# Fitting a minibinder to a PhoU domain protein

The target, a PhoU domain-containing protein from Dehalococcoidia, presents a mostly helical surface where greasy side chains sit close to charged ones. A binder has to cover the former without burying the latter away from water or a partner. Ours is a 63-residue minibinder with three helices.

Target sequence: MKKDIASMVSGSPLIRRVIDIFLAMINSDEYLYNEAWRVISTVPNIDKIPQYFYDKDIEVNNQEKEIRRLLFEHLSIRPRNDISGSLVLMSLVKDAERIGDYSKNIFEAGILYSGTIKDIAFYNKLVPIQKRIADNFPVLRKAFKNSEEKLALEILRNYVPIKRDCDTILTSLFKQEVSTNEAVVTAMLSRYFKRINSHISNIASGIVYPLNEIDFVSGDILE

Starting binder: MDLDDLLEDFKDRFSNTAIDDEESERLFDEFADAVRDFYNNGTPEAAKKFLDAFDKFLDHVKR

Predicted complex (target, then binder):
Amino acid sequence: MKKDIASMVSGSPLIRRVIDIFLAMINSDEYLYNEAWRVISTVPNIDKIPQYFYDKDIEVNNQEKEIRRLLFEHLSIRPRNDISGSLVLMSLVKDAERIGDYSKNIFEAGILYSGTIKDIAFYNKLVPIQKRIADNFPVLRKAFKNSEEKLALEILRNYVPIKRDCDTILTSLFKQEVSTNEAVVTAMLSRYFKRINSHISNIASGIVYPLNEIDFVSGDILE
Amino acid sequence: MDLDDLLEDFKDRFSNTAIDDEESERLFDEFADAVRDFYNNGTPEAAKKFLDAFDKFLDHVKR
């Protein structure tokens, strides 16, 4: 599968364009992810998502649409040789679009919480989770751009520990008395971090594993 | 190249990480039919059809 993408790139300016747009999508996702957290953590009295954030989310969605259009053009020229690589690229692009969506959901969760996120009981447990996920974006971009399996494997090794920490927060909510609004926002944030971590790991797996070895997120491959 | 092997590999990609339900099966079957048509004909119309079918499948299983 990774050979299929590399072969497509060397033979097609259209596929080089697709890869460039995909890397730009990852940059946009990093911005949306970090900006949502920064604002809900540090800006008092925020009551709506600002237009600049919506514009960036729209940009990610338009980038996905443009990639789909370019893959359509590519397959119209080279119909049988590049089906597999095109399907892999579309799957990873969907993961990148979902990261943008979940970043917007993080922003929405913080706005719906009628207090300061820094005052919730689980804030200090959420902070290191947020940072570990954030640190994956530059690594993912470098790993994908240079086809560096070692960097992709570093991301994949972080998948289970990050997922476990999110799940621990979720189960702890059943045993700790907090306000309803605090419990809801903590659960929403933990869920959205899990989803973003899964999508990042799925993109990283596209560098390392052939398509027929999709169980990379089960942890069996990483043990 | 064996298209059926490719399609089975793609189905397996989602068996452990996606909702395995009747809608997932239906959308995958529509995608599989569309890519078989594209493989046999290679027309722009067939390419659009299978990319659209695959996008619908991805929207469902990656939600």

Every structure and binding change here is computed, not measured in the lab. Each design mutates the running best and is compared with it.

## F31W/L58I

Problem: What happens to binding in the F31W/L58I variant?

Solution: It likely drops sharply. In the starting binder, F31 rests on target L87, and L58 lies against target M90, S91 and K94. A larger ring or a branch nearer the backbone could spoil that fit, but the variant has no reliable pose to inspect.

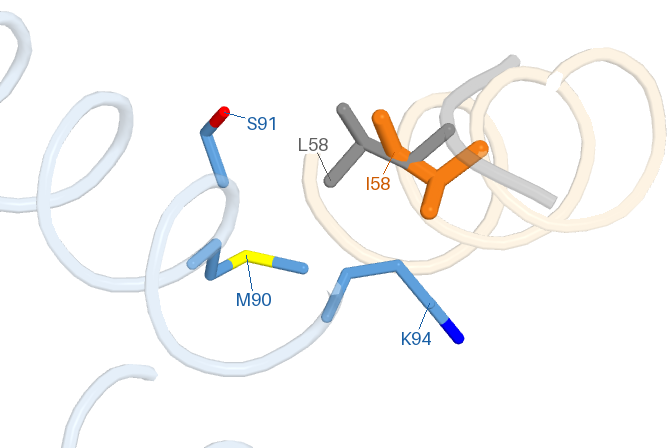
L58I laid onto the earlier pose near target M90, S91 and K94, with the old side chain gray, the new one orange and target residues blue. The close-ups each come from a single predicted structure, whose polar contacts are dashed; the text follows the consensus of the predictions, so the two can differ.

## M1E/R63Q

Problem: Does M1E/R63Q weaken or strengthen binding?

Solution: The prediction is that it strengthens, making this the running best. Binder position 1 has no lasting contact either way. At the other end, position 63 switches its backbone hydrogen bond from target R195 to Y102. Shedding a positive charge near target arginines may help, though neither mutation is tested alone.

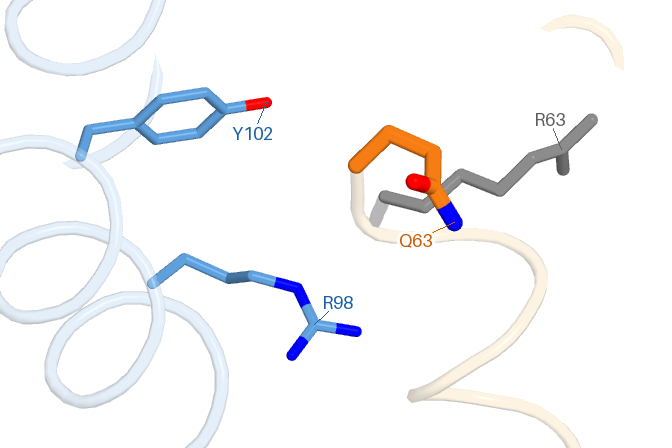
R63Q with target R98 and Y102.

## D12E/F31Y

Problem: Is D12E/F31Y positive, negative or null for affinity?

Solution: Strongly negative, most likely. Binder position 12 stays off the target. Y31 still meets target L87, but the pose shifts. Perhaps this greasy spot has trouble accommodating anything larger or more polar than phenylalanine.

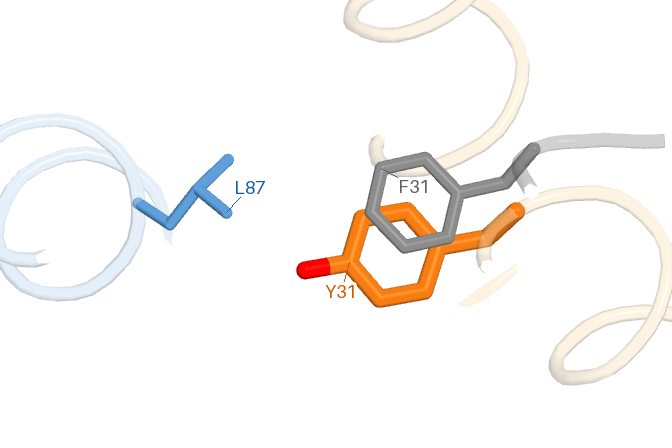
F31Y with target L87.

## K11R

Problem: What happens to binding with K11R?

Solution: It likely stays put, and K11 is kept. Neither side chain makes lasting contact with the target, and the charge is unchanged. A new salt bridge from binder D52 to target R68 brings no clear benefit.

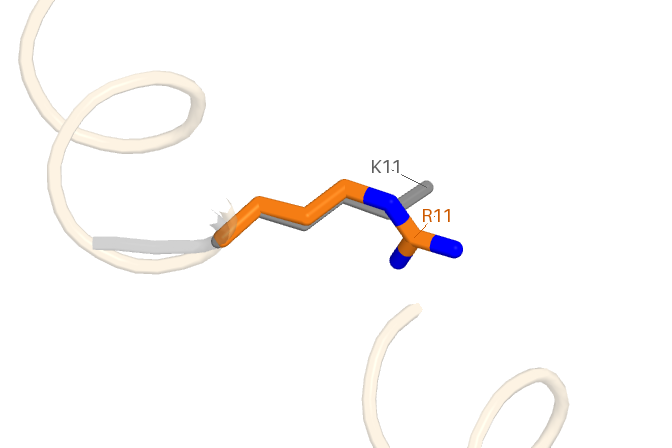
K11R, with no target residue near enough to draw.

## F38V/L58K/Q63E

Problem: Does F38V/L58K/Q63E weaken or strengthen binding?

Solution: It is predicted to weaken greatly, with no dependable pose. Valine shrinks a side chain that covered target L75, P79 and I83, while K58 would bring positive charge beside target K94. E63 adds an acid where the binder hydrogen-bonded to target Y102. Their effects cannot be separated.

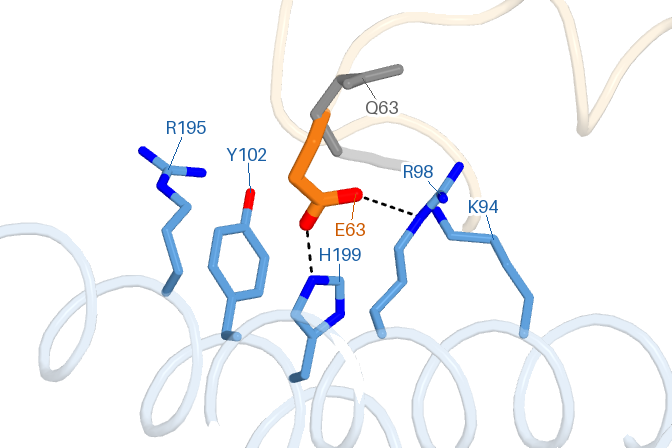
Q63E with target K94, R98, Y102, R195 and H199.

## A47L

Problem: Is A47L positive, negative or null for affinity?

Solution: Positive, most likely, and it becomes the running best. On the binder's third helix, alanine touches only target F72, whereas leucine also reaches L75 and S76. Filling this largely hydrophobic patch seems to outweigh the contacts lost by binder F38, P44 and K48.

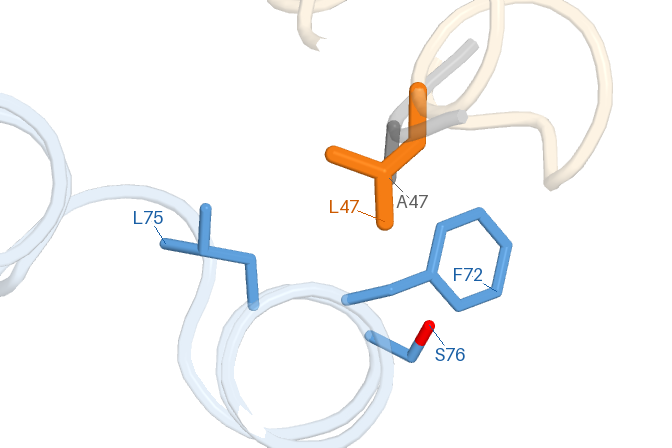
A47L with target F72, L75 and S76.

## Y39F/L51D

Problem: What happens to binding with Y39F/L51D?

Solution: It likely goes down. F39 keeps target R80 and I83 and adds P79. D51 forms a salt bridge with target R68 and still touches F72, but loses M90, while binder F38 and L47 also lose packing. The charge pair may not repay the loss of hydrophobic cover.

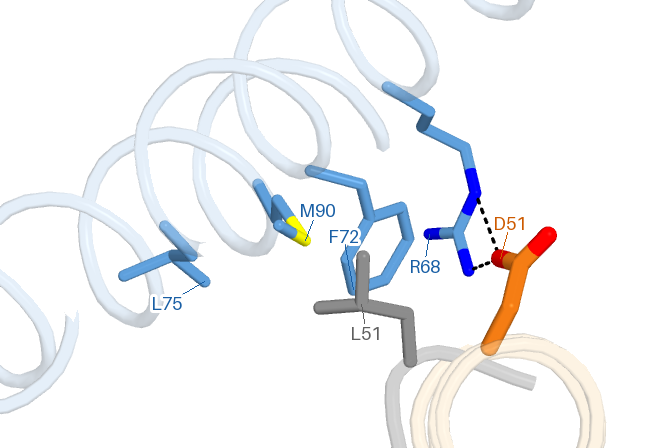
L51D with target R68, F72, L75 and M90.

## D12R/Y39S/K48Q

Problem: Does D12R/Y39S/K48Q weaken or strengthen binding?

Solution: Neither; predicted binding is about steady, so the running best stands. R12 reaches target N212, and Q48 settles against F72, which lysine only grazed. S39 gives up target R80 and I83, and binder D55 loses its salt bridge to R68. Gains and losses may cancel.

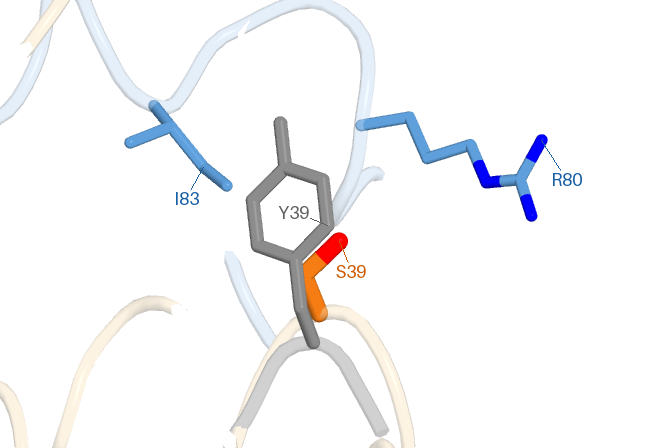
Y39S with target R80 and I83.

## D12R/R13Y/K48Q

Problem: Is D12R/R13Y/K48Q positive, negative or null for affinity?

Solution: Likely positive, giving a new running best. On the first helix, R13 only brushed the target, but Y13 lies against target M1, L211 and I214, plausible partners for an aromatic ring. Q48 again meets target F72, and R12 skims N212. The difference from the previous design could come from gaining Y13, retaining Y39, or both.

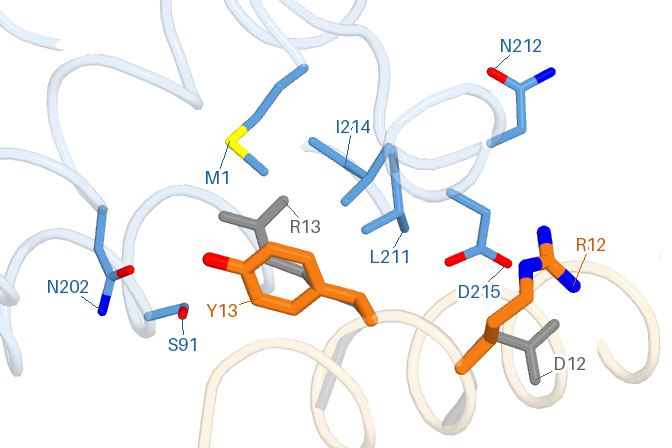
R13Y and D12R with target M1, S91, N202, L211, N212, I214 and D215.

## Y13F/Q48I

Problem: What happens to binding with Y13F/Q48I?

Solution: It likely falls. F13 loses target M1 and L211 and only grazes I214, while I48 touches F72 as glutamine did. Tyrosine's hydroxyl may help seat the ring, although Q48I could also contribute.

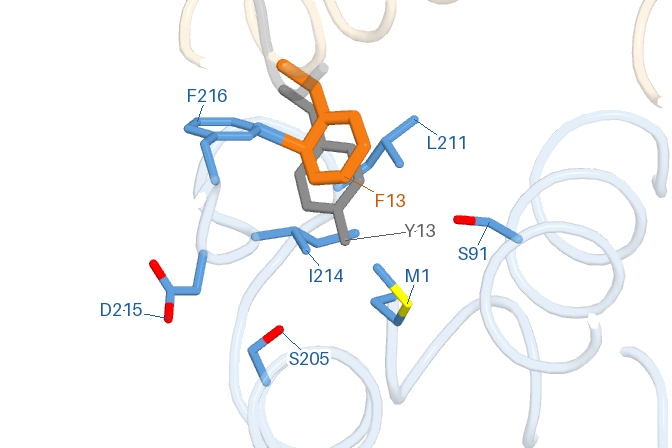
Y13F with target M1, S91, S205, L211, I214, D215 and F216.

## L51V

Problem: Does L51V weaken or strengthen binding?

Solution: It weakens in the prediction. Leucine spans target R68, F72 and M90, but valine reaches only R68. Together with the earlier aspartate, this suggests that position 51 needs both length and hydrophobicity.

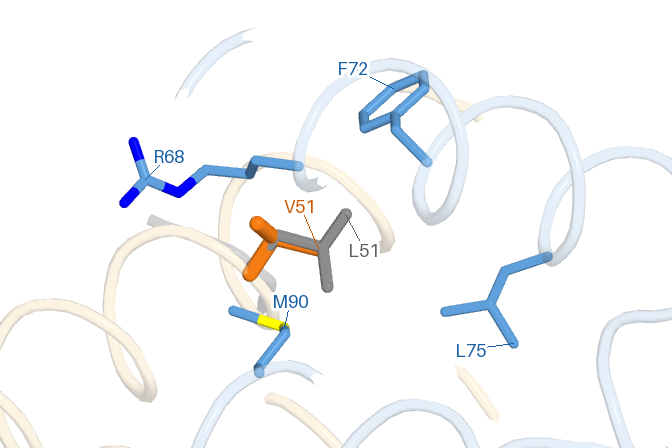
L51V with target R68, F72, L75 and M90.

## L6Q/N16Y/Q63M

Problem: Is L6Q/N16Y/Q63M positive, negative or null for affinity?

Solution: Negative, most likely. Q6 gives up leucine's contact with target S84, and Y16 loses a faint one with D215. M63 keeps a backbone hydrogen bond to target R195 but drops the one to Y102. Any of these losses could matter.

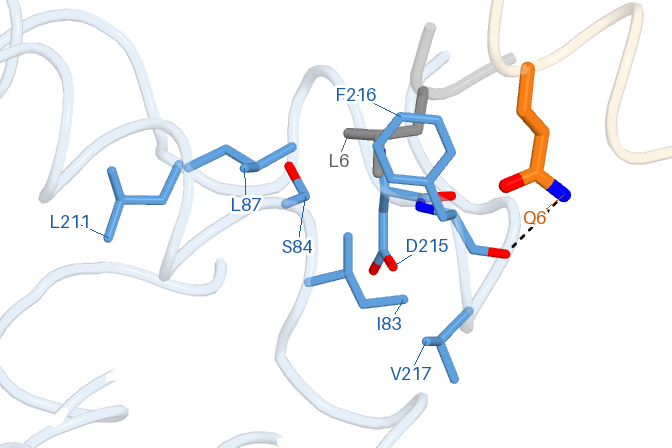
L6Q with target I83, S84, L87, L211, D215, F216 and V217.

## D9F/V35A

Problem: What happens to binding with D9F/V35A?

Solution: It likely goes up, and this becomes the running best. D9 sat against target L211 and N212; F9 covers V88, L211 and I214, hydrophobic neighbors that should suit a ring better than an acid. A35 lets go of target I83, which binder L6 picks up, and binder E1 now hydrogen-bonds to target S84. The pair shares the credit.

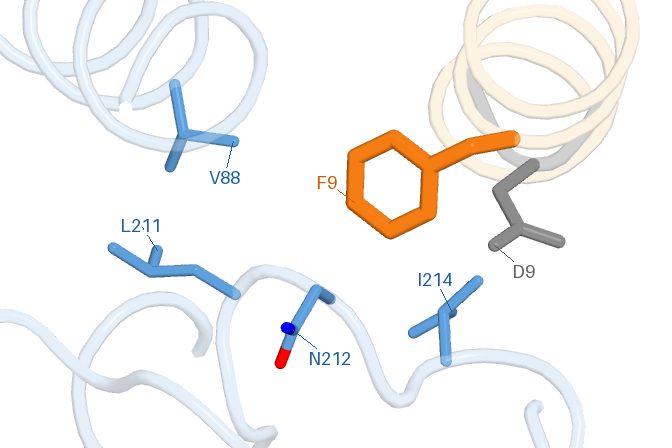
D9F with target V88, L211, N212 and I214.

## F9L/L58E/Q63M

Problem: Does F9L/L58E/Q63M weaken or strengthen binding?

Solution: It is expected to weaken. L9 retains only target I214. E58 hydrogen-bonds to target S91 but abandons M90 and K94, while M63 keeps the backbone bond to R195. Reduced packing at binder positions 9 and 58 is a plausible cause.

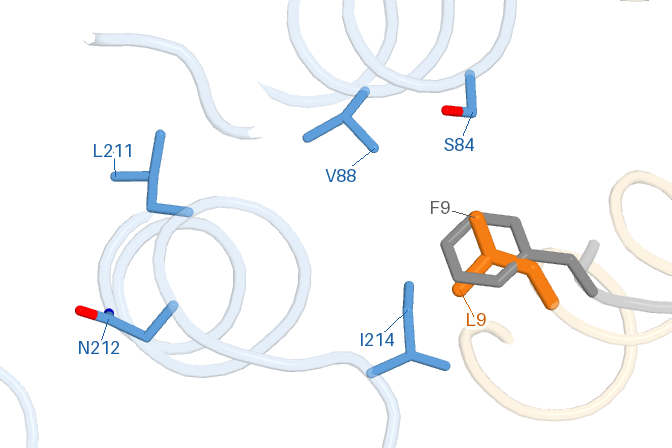
F9L with target S84, V88, L211, N212 and I214.

## Y39S/N41D

Problem: Is Y39S/N41D positive, negative or null for affinity?

Solution: Probably negative. Y39 lies against target R80 and I83, with a backbone hydrogen bond to R80; serine merely grazes R80. Position 41 stays off the target. Y39S appeared earlier in a neutral combination, so its cost may depend on the surrounding mutations.

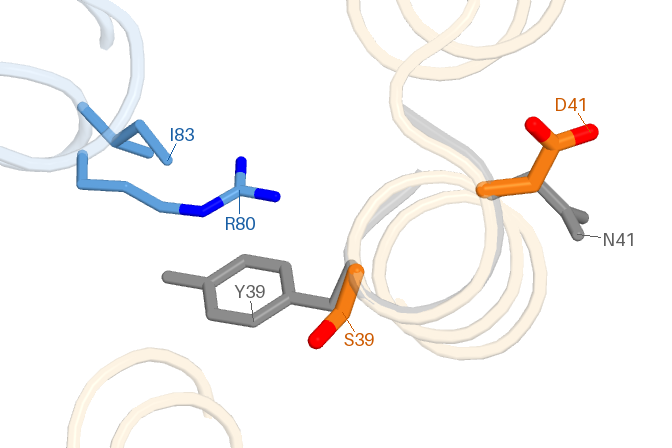
Y39S and N41D with target R80 and I83.

## What this target wants

The best design overall is the one from the D9F/V35A step, carrying M1E/D9F/D12R/R13Y/V35A/A47L/K48Q/R63Q. It is predicted to bind far better than the start, with a confidently modelled interface.

Final binder: EDLDDLLEFFKRYFSNTAIDDEESERLFDEFADAARDFYNNGTPEALQKFLDAFDKFLDHVKQ

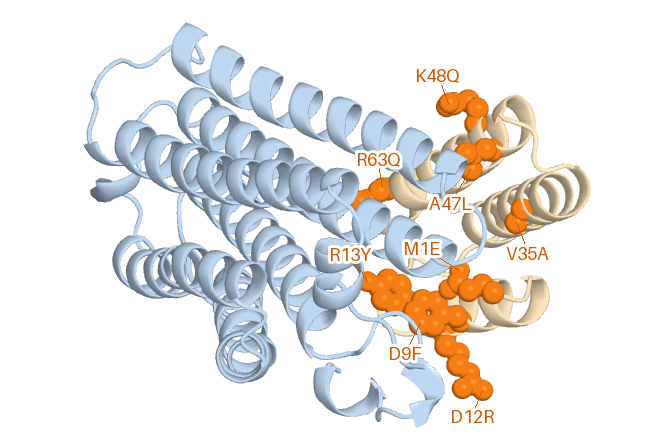
The final complex, with the target pale blue, the binder pale orange and side chains that differ from the start as orange spheres.

The predictions favor broad hydrophobic cover. The clearest evidence, from single mutations, is for leucines at binder positions 47 and 51, around target F72. Combined mutations support aromatic F9 and Y13 by the target's V88/L211/I214 patch, F31 on L87, Y39 on R80 and I83, and L58 across M90, S91 and K94.

Binder F10, F50 and F54 also cover target L87. Alongside this packing, binder D55 and D59 pair with target R68, K94 and R98, and binder K62 pairs with target D95. These six positions were never varied, so their value is inferred from contacts alone.

The predictions discourage shortening L51, enlarging F31, replacing L58, or putting charge at positions 51 and 58, though only the first was tested alone. In these models, a new salt bridge or hydrogen bond does not appear to make up for lost hydrophobic packing.